# Side-chain swaps in a minibinder against TV0719

Our target is the uncharacterized protein TV0719 from Thermoplasma volcanium.

Target sequence: MVSFSYKGNLIEIIEGDITDVNCEAIVNAANPSLMGGGGVDGAIHLKGGKTIDLECAELRRTKWPKGLPPGEADITSGGKLKAKYVIHTVGPIYRGQEEDAETLYSSYYRSLEIAKIHGIKCIAFPAISTGIYGYPFEEASVIALKAVTDFLSNKEGYIIKFVLYGQARYQTFVSLASDFLMAYNP

Starting binder: MLERLAERLLRENEDNLSKLYINFLLLGSYVVYNEFGDADLDVRFSDVDEIDSFSEARRYFEEFKRAVEEEYGDSPSPDLRAYLDAVLFLLD

A model of the two together, with the target as the first chain:
Amino acid sequence: MVSFSYKGNLIEIIEGDITDVNCEAIVNAANPSLMGGGGVDGAIHLKGGKTIDLECAELRRTKWPKGLPPGEADITSGGKLKAKYVIHTVGPIYRGQEEDAETLYSSYYRSLEIAKIHGIKCIAFPAISTGIYGYPFEEASVIALKAVTDFLSNKEGYIIKFVLYGQARYQTFVSLASDFLMAYNP
Amino acid sequence: MLERLAERLLRENEDNLSKLYINFLLLGSYVVYNEFGDADLDVRFSDVDEIDSFSEARRYFEEFKRAVEEEYGDSPSPDLRAYLDAVLFLLD
């Protein structure tokens, strides 16, 4: 684990499984249907159990009958997870367009806004869109750091965790975060 | 671009055909959502038994492709059509 201080907040980088992280909320890299899938989404639905499935179905019935749009976020309880809450967000399929970066930024920023509305100060993020949606990991990581530091720029008391699956992604994210935060906070 | 993602999914999941099928379905369903606003196809086609062979995976994905064709006819983009065909080719 590597940790950075930023304007009275903590940014932590962790190698591991986001479903095991001790945080008030974890963010799910969801699909528009909200009904689960592979990767992080599959693990969250499996380990969180029926409660998460039912609450996602309720969001689909009430707030999002046409699906959760790319760049949006909404919240459920954590079910059987350690986290009390799951914040579901839909990142873009990567096609190399400027809109992809804007949508990915929005996934991070909207998730943080949902957390703020619910008084949540510890939020853990996976590497959104870098799995089956194909976003290049380094580009996505820089967008994630930008969105988080923009959100934190006038706030304090937050703990933001970036949880990377596997040592290679972890080491790369640490290097990028180090460079990013040194340039931003020399 | 989509075809490259399908090839990567095969390489990464060739030892778990159920997971491979679900990943192909989710990517296809997201593209359908982008083109037509329909977020229900992955739910309809995700409830499958454990998949033990490429031919089983292919059969399930054919049902998904057929549903897209039945609902949307010739309206799917060339990219979506190419993706659907590429997945069936990879599973052949």

Every structure and outcome here comes from computation, not from measurement.

## Arg8Gln

We begin on the binder's first helix, where Arg8 only grazes the target's Thr130, Gly131 and Gly134. My read on the prediction for Arg8Gln is a loss in affinity. Glutamine finds no lasting contact, perhaps because it lacks arginine's reach. The starting binder remains our working design.

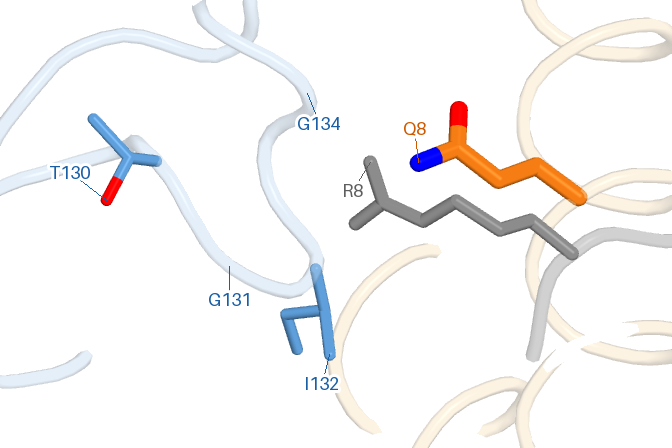
Arg8Gln near target Thr130, Gly131 and Gly134, with the old side chain gray, the new one orange and target residues blue. In every panel, a dashed line is a polar contact in that particular model; the discussion ignores those that don't recur across predictions.

## Tyr30Ile

On the binder's second helix, Tyr30 nestles among target Pro32, Pro70, Val90, Ile93 and Tyr133, and hydrogen-bonds to the Gly91 backbone. By the model's reckoning, Tyr30Ile binds more weakly than the working design. Isoleucine loses Pro70, Val90 and the hydrogen bond, so it is probably too short for this largely hydrophobic pocket. We keep tyrosine.

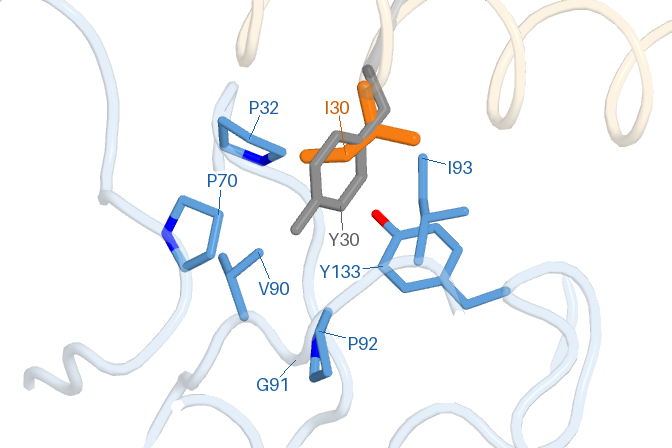
Tyr30Ile among target Pro32, Pro70, Val90, Gly91, Ile93 and Tyr133.

## Tyr33Val

One turn along, the binder's Tyr33 rests against target Pro32 and Pro70. From what the model says, Tyr33Val likely has little effect on binding. Valine holds Pro32 and gives up Pro70, which suggests a full ring is optional here. The working design is unchanged.

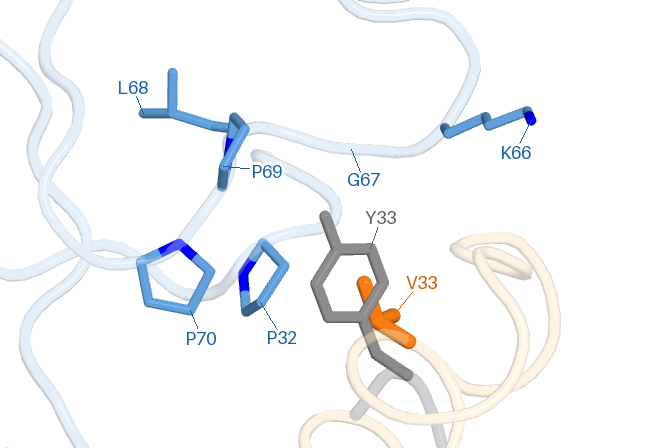
Tyr33Val beside target Pro32 and the stretch from Lys66 to Pro70.

## Val31Ile

The binder's Val31 just brushes target Ile93 and Arg95. Set against the working design, Val31Ile is predicted to be about equivalent. Isoleucine touches the same residues just as lightly, so its extra carbon seems to add little. Valine stays.

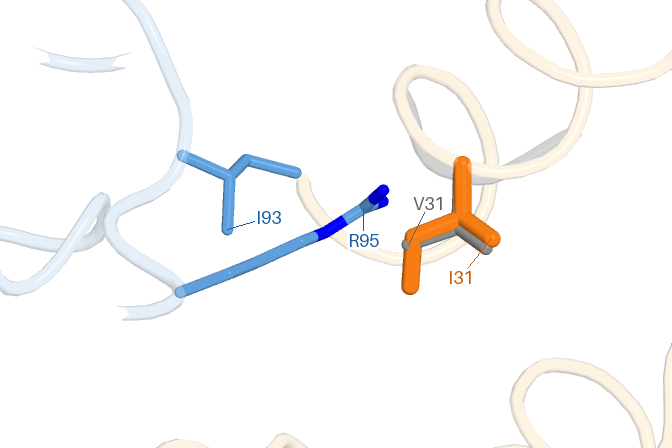
Val31Ile near target Ile93 and Arg95.

## Asn34Arg/Ala39Tyr

Now we alter the binder with Asn34Arg/Ala39Tyr. Asn34 skims target Pro70 and Ile93, while Ala39, in a binder loop, leans on target Pro32. The predicted grip loosens greatly, and we drop the pair.

The binder can no longer be placed reliably, so we have no new contacts to read. Arginine might repel the target's Arg95, or tyrosine might crowd Pro32, but we cannot separate the two swaps.

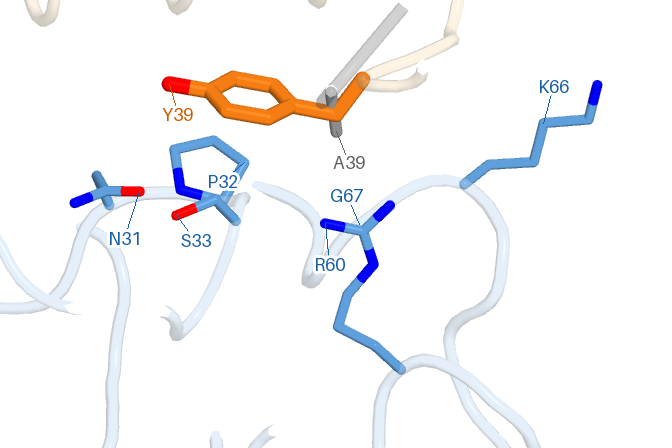
Ala39Tyr with target Pro32, Ser33 and Arg60.

## Leu9Ile/Asn34Glu

The binder's Leu9 lies against target Ile132, and Asn34 again has only glancing contacts. I read the prediction for Leu9Ile/Asn34Glu as a large gain in affinity, and this becomes the working design.

Ile9 still meets Ile132, while Glu34 forms a salt bridge with target Arg95. Pairing opposite charges is a plausible reason, though neither swap is tested alone.

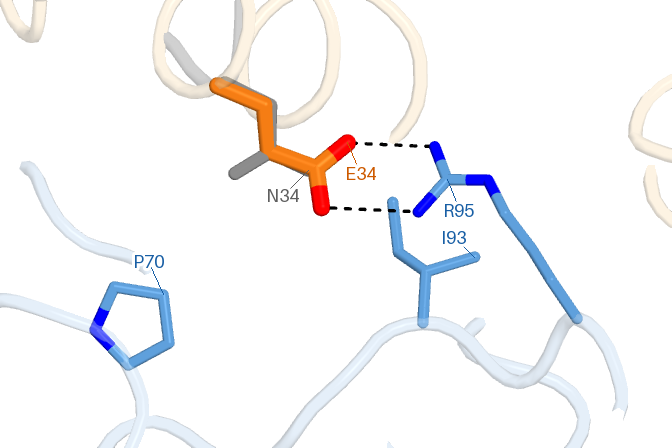
Asn34Glu with target Pro70, Ile93 and Arg95.

## Ile22Phe/Ala39His

In this working design, Ile22 has no persistent target contact, and Ala39 sits on target Pro32. The model makes Ile22Phe/Ala39His a far weaker binder, so we leave it behind.

Phe22 finds no steady partner either. His39 leaves Pro32 and only grazes target Arg60, which loses its salt bridge to binder Asp40. Both designs with a ring at position 39 fare badly, hinting at limited room, but each carries a second swap.

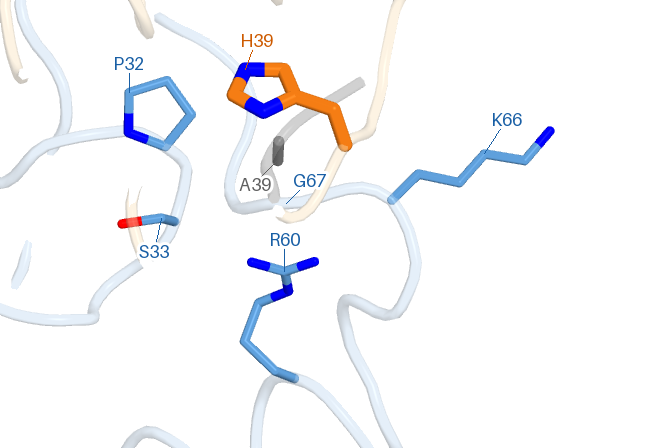
Ala39His near target Pro32, Ser33 and Arg60.

## Leu26Ser/Tyr30Met

The binder's Leu26 touches target Gly37, and its Tyr30 fills the hydrophobic pocket. According to the model, Leu26Ser/Tyr30Met likely leaves binding about where it is, and we do not carry it forward.

Ser26 hydrogen-bonds to the backbone of target Gly38. Met30 loses the bond to target Gly91 but, unlike isoleucine, still reaches Pro70 and Val90. Filling the pocket may be what counts, although serine could be offsetting a cost.

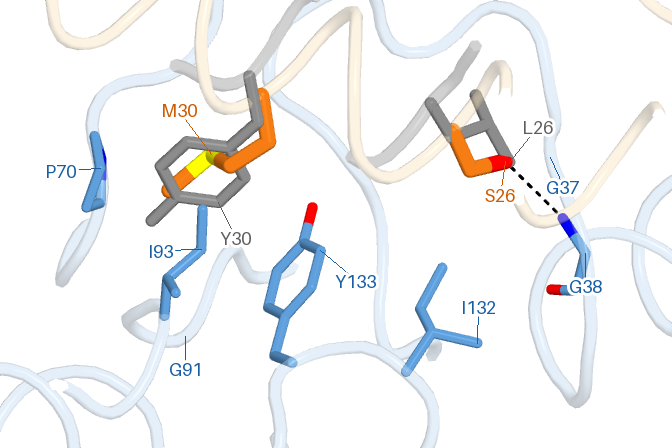
Leu26Ser/Tyr30Met with target Gly37, Gly38, Pro70, Gly91 and Tyr133.

## Val31Leu

We return to binder Val31, at the fringe of target Ile93 and Arg95. Compared with the working design, Val31Leu comes out worse in the prediction. Leucine actually settles against Ile93, while binder Asp42 loses its hydrogen bond to target Asn31. The contacts offer no clear explanation, and we keep valine.

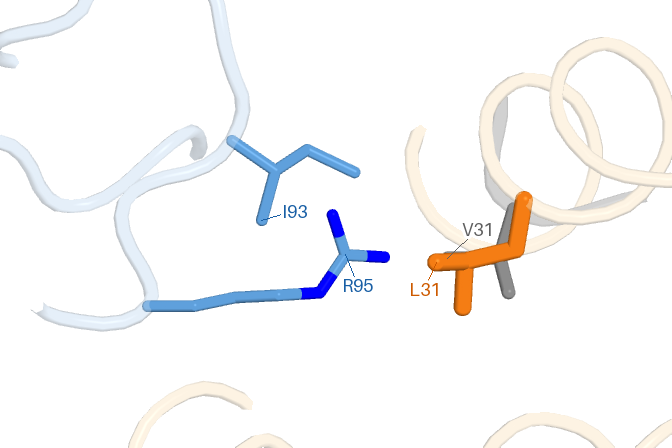
Val31Leu beside target Ile93 and Arg95.

## Leu26Asp

With Leu26Asp, we put an acid where the binder's leucine touches target Gly37. The modelled grip tightens slightly, and we adopt the swap.

Asp26 hydrogen-bonds to target Asn31, Tyr133 and the Gly38 backbone, so these loops seem to suit a small polar group. It also lies near the target's Asp41, and repulsion between the acids may limit the gain.

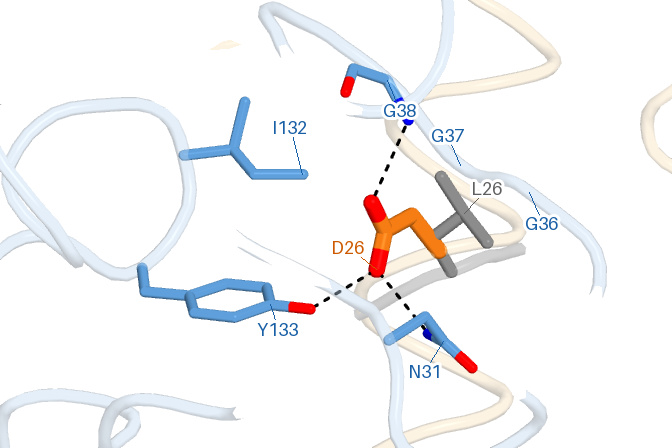
Leu26Asp among target Asn31, Gly37, Gly38 and Tyr133.

## Leu17Arg/Glu34Thr

The binder's Leu17 has no regular partner on the target, while its Glu34 pairs with target Arg95. For Leu17Arg/Glu34Thr, I read no real difference in predicted affinity, so the working design stands.

Arg17 makes no stable contact, and Thr34 gives up the salt bridge, merely brushing target Pro70. That cautions us against crediting the earlier large gain to this bridge alone.

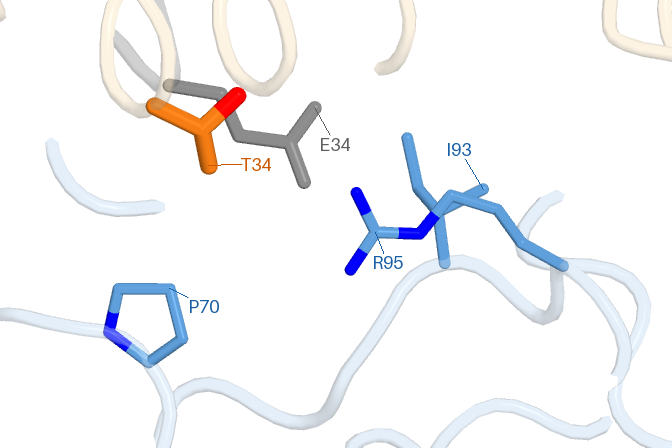
Glu34Thr with target Pro70, Ile93 and Arg95.

## Phe54Leu/Asp74Glu

Neither Phe54, on the binder's fourth helix, nor Asp74, in one of its loops, consistently touches the target. The model rates Phe54Leu/Asp74Glu a weaker binder, and we discard it.

The new residues also stay off the interface, yet binder Asp40 loses its salt bridge to target Arg60. The effect is presumably indirect, perhaps through the binder's own packing.

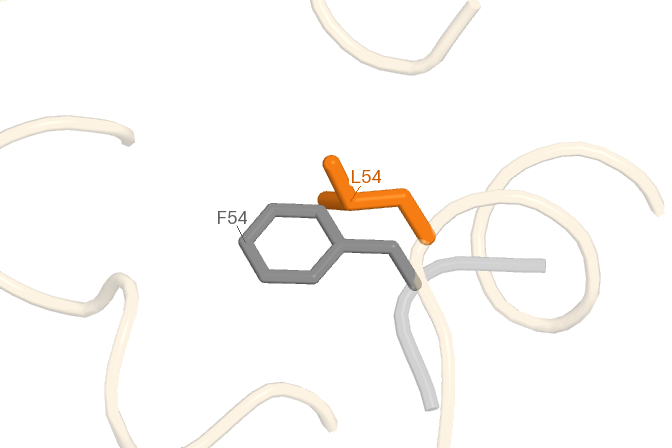
Phe54Leu, with no target residue close enough to draw.

## Asp79Glu/Phe89Glu

On the fifth helix of the working design, Asp79 and Phe89 both lack steady target contacts. The model says Asp79Glu/Phe89Glu likely enhances binding slightly, and we keep both swaps.

Glu79 forms a salt bridge with target Arg95, while Glu89 remains unengaged. Glutamate's extra length may help it reach the arginine, but the gain belongs to the pair.

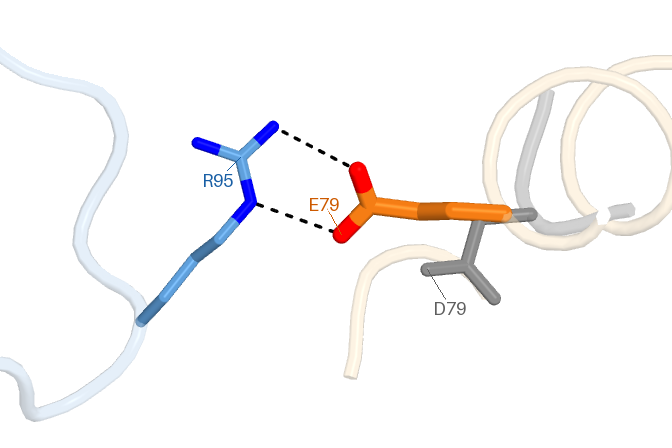
Asp79Glu beside target Arg95.

## Leu5Glu/Ser29Asn

The binder's Leu5 lies on target Tyr133, and its Ser29 hydrogen-bonds to target Asn31. Next to the working design, Leu5Glu/Ser29Asn is computed to be worse, so neither swap stays.

Asn29 preserves the hydrogen bond, but Glu5 leaves Tyr133, and binder Arg8 shifts its hydrogen bond from the backbone of target Thr130 to that of Ile132. Trading a hydrophobic contact for a charge may be the cost, though this pair cannot establish it.

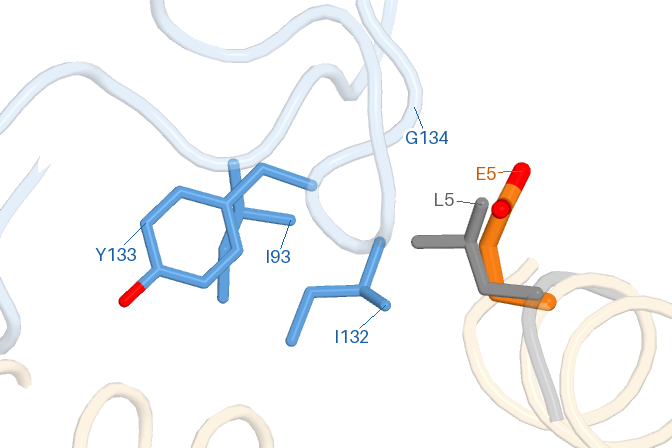
Leu5Glu near target Ile132, Tyr133 and Gly134.

## Asp42Phe

Asp42, on the binder's third helix, hydrogen-bonds to target Asn31 and Ser33 in the starting design, but by now has no steady partner. With Asp42Phe, the predicted grip tightens, and we take the swap forward.

Phe42 lies against target Gly36 and Gly37, and binder Val43 picks up target Met35. Glycines leave the backbone exposed, which probably gives the flat ring a good surface to cover.

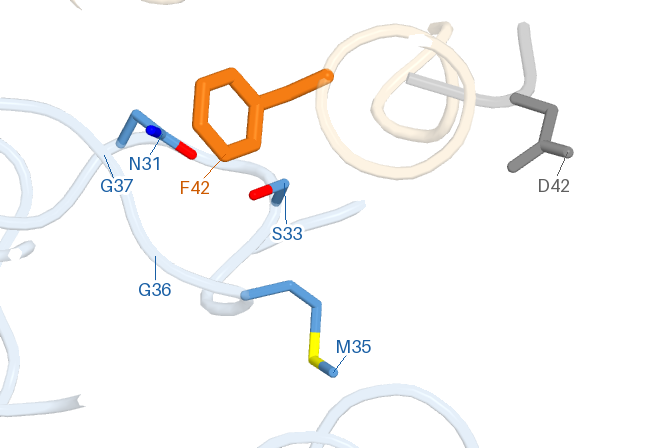
Asp42Phe near target Met35, Gly36 and Gly37, with the old binder laid onto the new pose.

## Asp26Ser

The binder's Asp26 hydrogen-bonds to target Asn31, Tyr133 and Gly38, close to the acidic Asp41. As the model sees it, Asp26Ser is a slightly weaker binder. Serine removes the like-charge pairing but loses the hydrogen bonds, which suggests they are worth a little more than the repulsion costs. Aspartate stays.

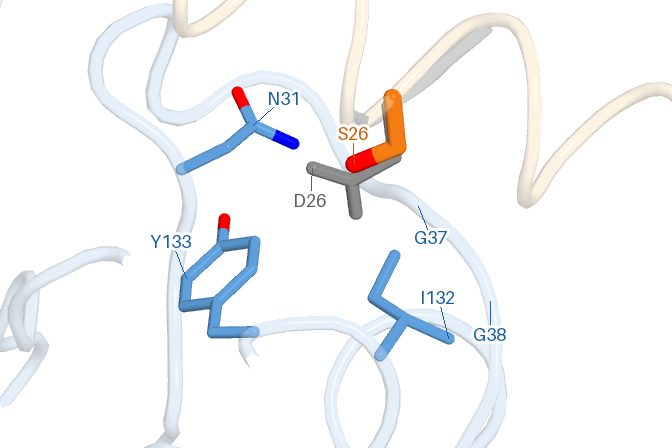
Asp26Ser among target Asn31, Gly38, Ile132 and Tyr133.

## Leu9Ile/Leu26Asp/Asn34Glu/Asp42Phe/Asp79Glu/Phe89Glu

Together, these swaps give our best design, predicted to bind far better than the start, with a confidently modelled interface.

Final binder: MLERLAERILRENEDNLSKLYINFLDLGSYVVYEEFGDADLFVRFSDVDEIDSFSEARRYFEEFKRAVEEEYGDSPSPELRAYLDAVLELLD

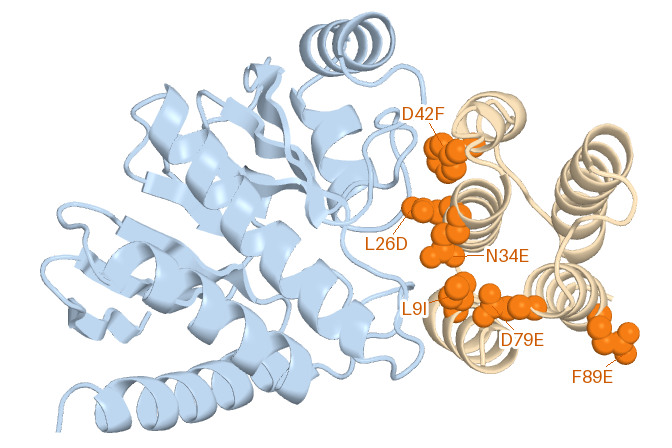
The whole final complex, with the target pale blue, the binder pale orange and the side chains that differ from the start as orange spheres.

So what does this target want from a binder? The predictions favor an interface built around the binder's second helix. At position 30 they favor a side chain long enough to reach target Pro70 and Val90: tyrosine, or possibly methionine. At 26 they slightly prefer aspartate, accepting hydrogen bonds, and at 42 they favor phenylalanine over the target's glycine loop.

Around that center, the favored binder keeps hydrophobic residues at 5 and 9 against target Tyr133 and Ile132, and arginine at 8. Its acids at 34 and 79 face target Arg95, although the one at 34 appears replaceable, and its Asp40 pairs with target Arg60.

The predictions argue against a short, branched residue at 30, glutamine at 8 and leucine at 31. More tentatively, since the swaps come in pairs, they discourage bulk at 39, positive charge at 34, an acid at 5 and changes at 54 and 74, away from the interface.